The target is the CUB domain of mouse low-density lipoprotein receptor-related protein 12.

Target sequence: CGQWLKYFYGTFNSPNYPDFYPPGSNCTWLIDTGDHRKVILRFTDFKLDGTGYGDYVKIYDGLEENPRKLLRVLTAFDSHAPLTVVSSSGQIRVHFCADKVNAARGFNATYQVD

Starting binder sequence: SMRALIREESEIVDRRTNVGREKFLATEERDALRAAGADKKRAKELARRIKILNKIIKRIEKELAAISKKVDKAIAAN

Here is the predicted structure of the unmutated complex.
Amino acid sequence: CGQWLKYFYGTFNSPNYPDFYPPGSNCTWLIDTGDHRKVILRFTDFKLDGTGYGDYVKIYDGLEENPRKLLRVLTAFDSHAPLTVVSSSGQIRVHFCADKVNAARGFNATYQVD
Amino acid sequence: SMRALIREESEIVDRRTNVGREKFLATEERDALRAAGADKKRAKELARRIKILNKIIKRIEKELAAISKKVDKAIAAN
Repeated sequence: CGQWLKYFYGTFNSPNYPDFYPPGSNCTWLIDTGDHRKVILRFTDFKLDGTGYGDYVKIYDGLEENPRKLLRVLTAFDSHAPLTVVSSSGQIRVHFCADKVNAARGFNATYQVD
Repeated sequence: SMRALIREESEIVDRRTNVGREKFLATEERDALRAAGADKKRAKELARRIKILNKIIKRIEKELAAISKKVDKAIAAN
């Protein structure tokens, strides 16, 4: 699951949102606006399961899964929308990983260029 | 500015996350002590701490709701 998002604005969500995401979900969204302006990414709803610490969303500045470009790691402890992340460029990578134990409703996200 | 509002929101979110983590750890320890029937003084201390942390979380959530409305408005106007 996941999406390649090329418009300068858009929306995406966890699988099944607002119903519970499937256990074992592994989804990637690549936001690549083709624009130099920073991307404002906002989670308007966010709920992850905290059992076992296996569910997370990692957000990278740019399209690569580069630990040096990691902007934010969101977990069940961040289950209090809204959450906002701003990139340095027109590119963001969002990686959602869920373990195979329990789930929650997940998230809804919007983005636009600054 | 929109960026300043977003930074303020992010700082409030970070505080909520940190307090939530502290509450989680205190709750796990309290529950483990209660299940073992051990160290009742420590379990009572943790219960009191958890009550304080809940009040702190409620205050932070009010702050977050207020700033979040401003951020939403700024983003919609962009």

All structures and outcomes described here came from computational predictions of the binding interface, and none was measured.

## Design 1

E9→D/D14→E/T17→L was strongly disfavored by the calculation, which could not place the binder reliably. In the starting design, which remained the template, E9 and D14 formed salt bridges with target R42 and R72, while T17 hydrogen-bonded to target D78 and H80. Altering the acids' reach may have strained those bridges, and leucine has no side-chain hydrogen bonds to offer.

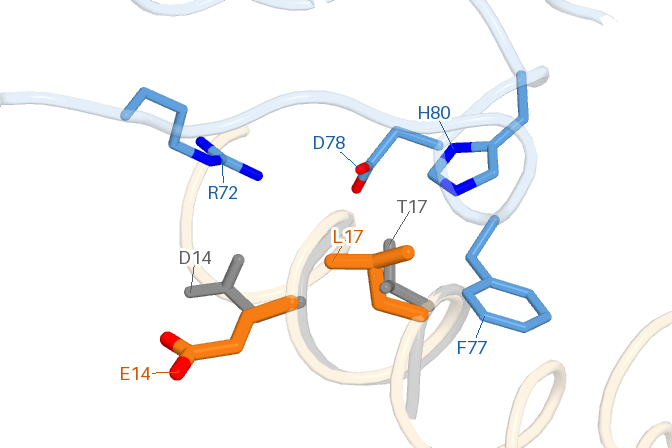
T17→L and D14→E overlaid on the template pose near target R72, F77, D78 and H80, with old side chains gray, new ones orange and target residues blue. Dashes in these pictures mark polar contacts in a single prediction; the text counts only contacts that most of the models share.

## Design 2

I75→L came out ahead in the prediction and became the template. On the binder's second helix, isoleucine had only grazed target I40, R42 and Q112. Leucine packed against them and gained a backbone hydrogen bond to Q112, although binder I6 lost touch with target V86. Branching farther from the backbone probably suited this strand surface better.

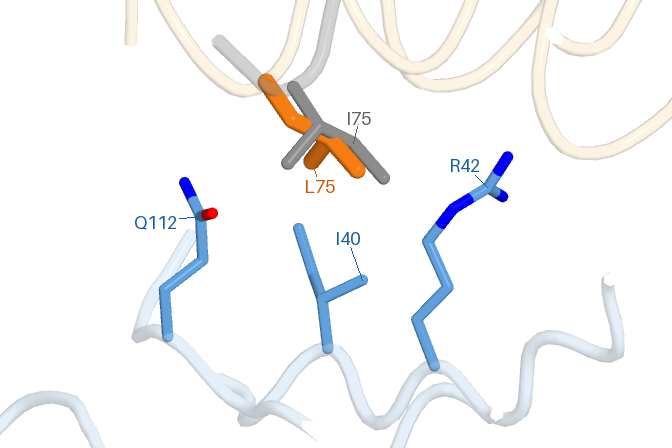
I75→L beside target I40, R42 and Q112.

## Design 3

R3→Y/V13→N/R16→Y, all in the first helix, was predicted to boost binding and was carried forward. R3 had paired with target D114 but sat near the like-charged K38. Tyrosine avoided that repulsion, hydrogen-bonded to D114 and lay against V86.

Where valine had made little contact, N13 nestled against target H80 and L83 and hydrogen-bonded to the P82 backbone. Y16 kept arginine's contact with H80, and binder I6 regained target V86. The credit could not be divided among the mutations.

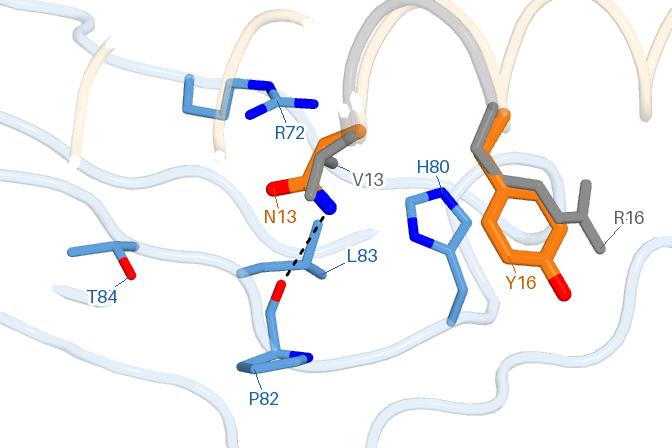
V13→N and R16→Y near target H80, P82 and L83.

## Design 4

E9→Y/N13→A/D14→E scored far below the template, with no dependable docking. Tyrosine removed the charge that paired with target R42, alanine removed the amide facing the P82 loop, and glutamate lengthened the partner of R72. Any of these could have been responsible.

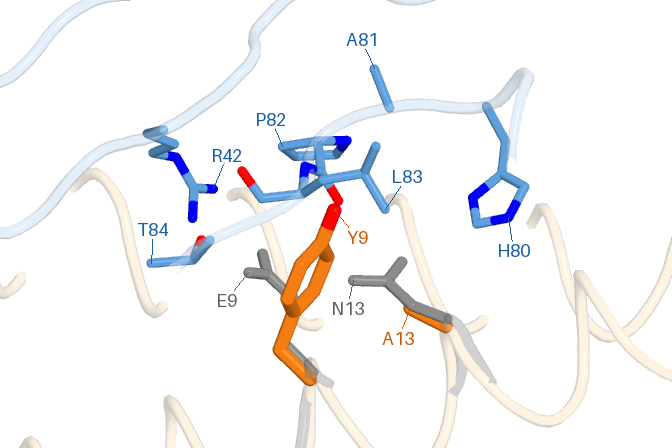
E9→Y and N13→A overlaid on the template pose near target R42, H80, P82 and T84.

## Design 5

R21→K was predicted to be neutral, so the template stayed. Both side chains rested on target F77, suggesting that this contact did not need arginine's guanidinium group.

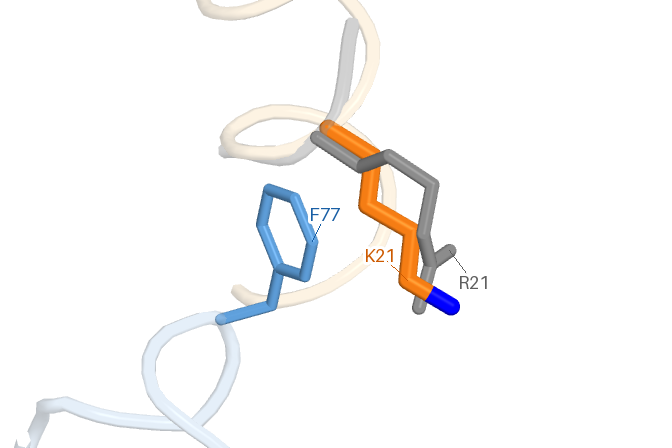
R21→K against target F77.

## Design 6

S10→Q/R21→K/F24→Y was favored by the calculation and became the template. Serine had scarcely reached target T84, whereas the longer glutamine hydrogen-bonded to its backbone. K21 stayed on target F77, and Y24 covered Y53 and F77 as phenylalanine had.

Since R21→K alone had been neutral, the gain probably came from Q10, Y24 or both, with Q10 supplying the only new interaction.

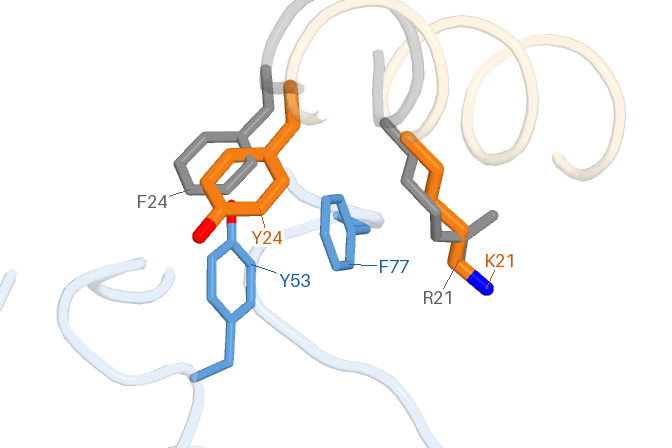
F24→Y and R21→K beside target Y53 and F77.

## Design 7

Y3→P/T17→E/Y24→F came out far behind. P3 gave up tyrosine's hold on target V86 and D114, and the start of the helix rearranged: M2 left target I40, and I6 moved onto it from T84 and V86. F24 kept target F77 but lost Y53.

E17 gained a salt bridge with target R72, but lost threonine's contact with F77 and hydrogen bond to D78, instead placing a negative charge beside that aspartate. The new bridge and added contacts from Q10 and N13 to target T84 evidently did not compensate.

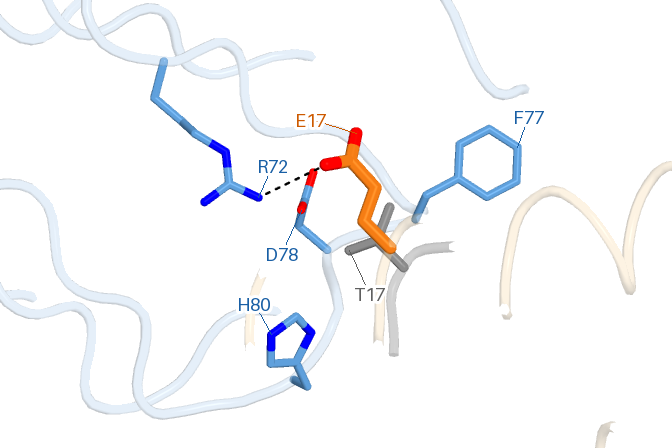
T17→E among target R72, F77, D78 and H80.

## Design 8

L64→W/D72→E/N78→L scored below the template. Tryptophan extended leucine's contact with target P82 to H80 and A81 and hydrogen-bonded to the P82 backbone. E72 kept the salt bridge to target R42, and the terminal L78 settled on target D114, which asparagine had only brushed.

Binder S68, however, lost its backbone hydrogen bond with target R42. The bulkier residue may have nudged the second helix, though the contacts did not clearly explain the decline.

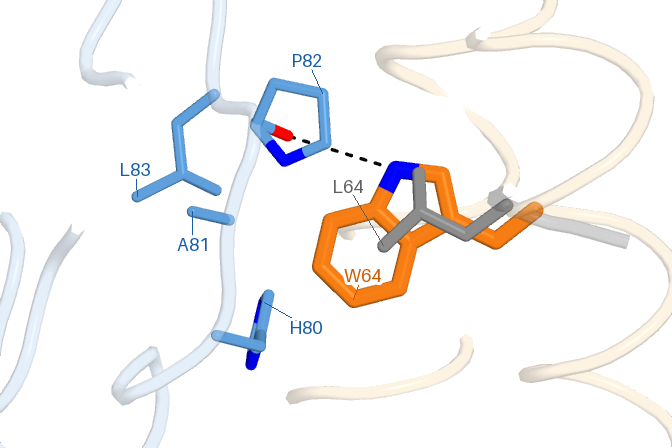
L64→W against target H80, A81 and P82.

## Design 9

Y3→R/N13→V/Y16→R, which reversed design 3, was predicted to diminish binding sharply. R3 recovered its salt bridge with target D114, but left V86 and again sat beside K38. V13 retained only target L83, losing the hydrogen bonds to H80 and P82, while R16 stayed on H80. This supported the value of the Y3, N13 and Y16 set without separating its members.

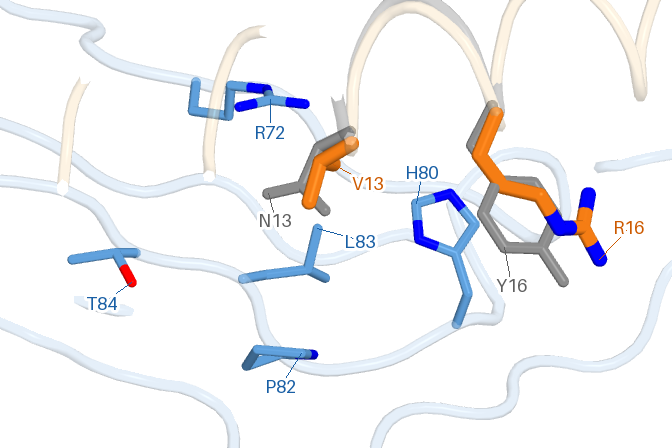
N13→V and Y16→R near target H80, P82 and L83.

## Design 10

The calculation heavily disfavored Q10→F/T17→F/L75→H and found no convincing binding mode. Phenylalanine side chains could not reproduce the hydrogen bonds from Q10 to target T84 or from T17 to target D78, and may have been too bulky. Histidine put a polar ring where leucine had fitted against target I40, R42 and Q112.

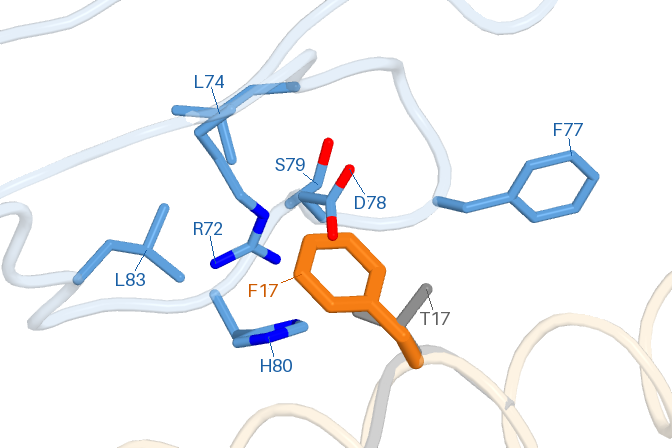
T17→F overlaid on the template pose near target R72, F77, D78 and H80.

## Design 11

Y16→R/G20→P/L64→F came out behind in the prediction. R16 still lay on target H80, and F64 added A81 to the P82 contact. P20 lost glycine's faint touch on target F77, and a proline within a helix may also distort it. As in design 8, a larger residue at 64 coincided with a loosening of binder S68, which here let go of both target R42 and P82.

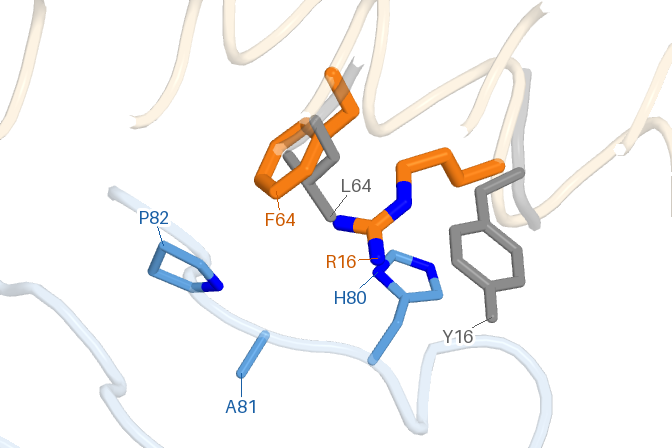
L64→F and Y16→R beside target H80, A81 and P82.

## Design 12

I6→R/Y24→I/L75→F was predicted to be highly deleterious, leaving the binder's position uncertain. Arginine put a charge where I6 had packed on target T84 and V86, and isoleucine removed the ring that met Y53 and F77. Phenylalanine may have overfilled the site that L75 occupied.

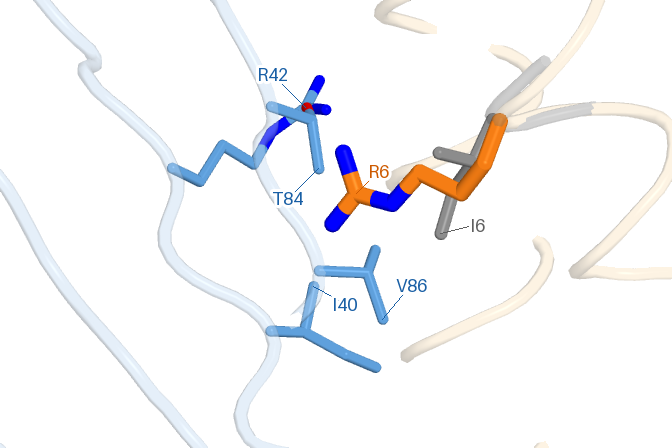
I6→R overlaid on the template pose near target I40, R42, T84 and V86.

## Design 13

D14→N/T17→N/K21→M scored well below the template. N17 preserved threonine's interactions with target F77 and D78, and M21 stayed on F77. The uncharged N14, however, lost the salt bridge and barely reached target R72. That was the likeliest cause, although binder S68 also lost its backbone hydrogen bond with target R42.

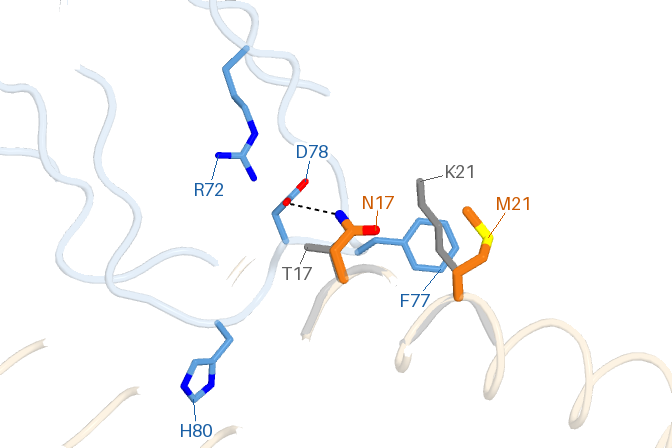
T17→N and K21→M near target F77 and D78.

## Design 14

E9→D/Y16→D/Y24→H fell far behind in the prediction. The shorter D9 still paired with target R42 but no longer hydrogen-bonded to T84, and binder L64 slipped off target P82. D16 remained on target H80, and H24 on Y53 and F77, though these smaller, more polar side chains probably packed less effectively than tyrosines.

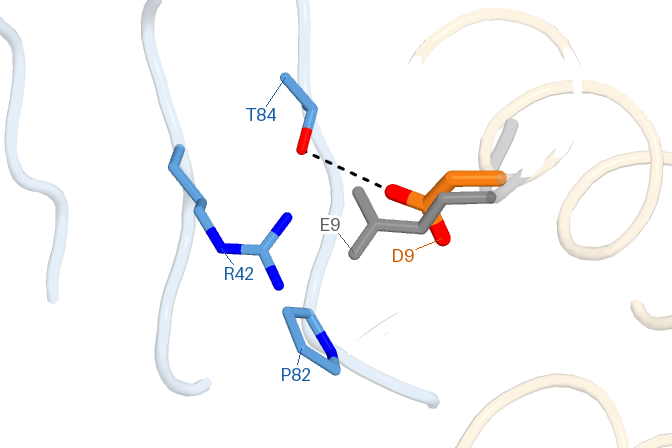
E9→D near target R42, P82 and T84.

## Design 15

K21→V/L64→F/L75→M was disfavored by the calculation. V21 kept target F77, F64 touched A81 as well as P82, and M75 reproduced leucine's interactions with I40, R42 and Q112. No partner was lost, so the contacts left the result unexplained.

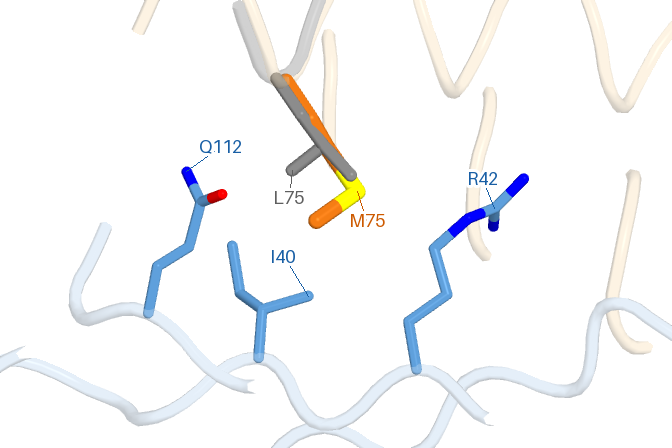
L75→M beside target I40, R42 and Q112.

## Design 16

Q10→R/L64→M/V71→K scored far below the template and yielded no trustworthy complex. V71 had packed against target R42, so a lysine there plausibly repelled it. Arginine added further positive charge in place of the glutamine that bonded to target T84, while methionine replaced the leucine on P82.

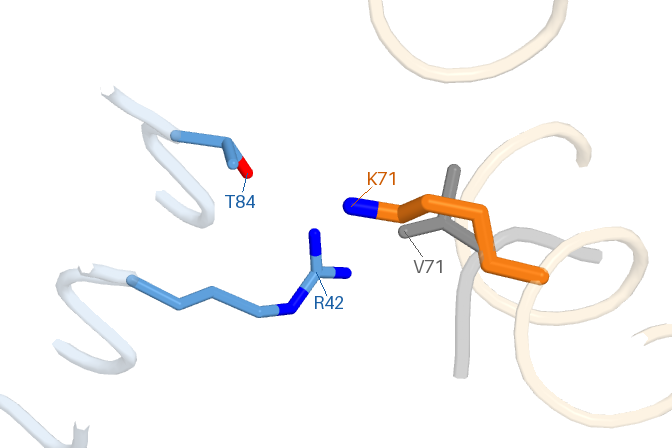
V71→K overlaid on the template pose near target R42 and T84.

## Design 17

E9→R/T17→I/N78→Q was predicted to be severely deleterious, with no reliable placement of the binder. R9 reversed the charge facing target R42, probably turning attraction into repulsion, and I17 lacked a hydroxyl for target D78. Binder N78 had hardly touched the target, making its replacement a less likely cause.

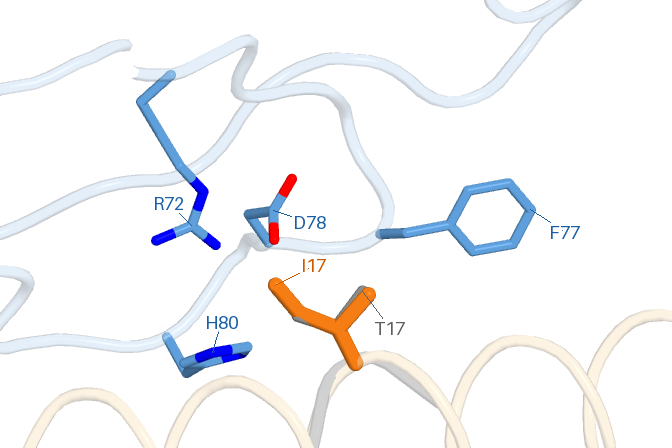
T17→I overlaid on the template pose near target R72, F77, D78 and H80.

## What the predictions favored

Design 6 was the best overall, scoring far above the start with a confidently predicted interface. It carried R3→Y/S10→Q/V13→N/R16→Y/R21→K/F24→Y/I75→L.

Final binder sequence: SMYALIREEQEINDRYTNVGKEKYLATEERDALRAAGADKKRAKELARRIKILNKIIKRIEKELAAISKKVDKALAAN

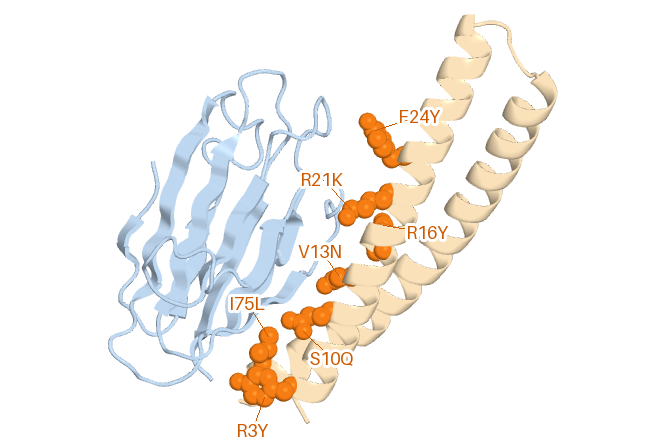
The final complex, with the target pale blue, the binder pale orange and side chains that differ from the start as orange spheres.

The predictions favored acids facing the target's arginines: binder E9 and D72 at R42, and D14 at R72. Every design that changed E9 or D14 fell far behind, though always with other mutations present.

On the target's strands, they favored nonpolar packing from binder M2, I6, V71 and L75, with Y3 spanning target V86 and D114. Leucine's advantage over isoleucine at 75 was the only gain isolated to a single mutation.

Neutral polar side chains suited the middle of the interface, with binder Q10 and N13 bonding to the target backbone at T84 and P82, and T17 to D78. The preferred design also had tyrosines at 16 and 24, against target H80 and the Y53 and F77 rings, and L64 and S68 against P82. Position 21 accepted either lysine or arginine.

Judging from combined mutations, the features to avoid were positive charge near target K38 or R42, negative charge beside target D78, proline in the first helix, and large rings at binder position 64, where extra contact never came with a better prediction.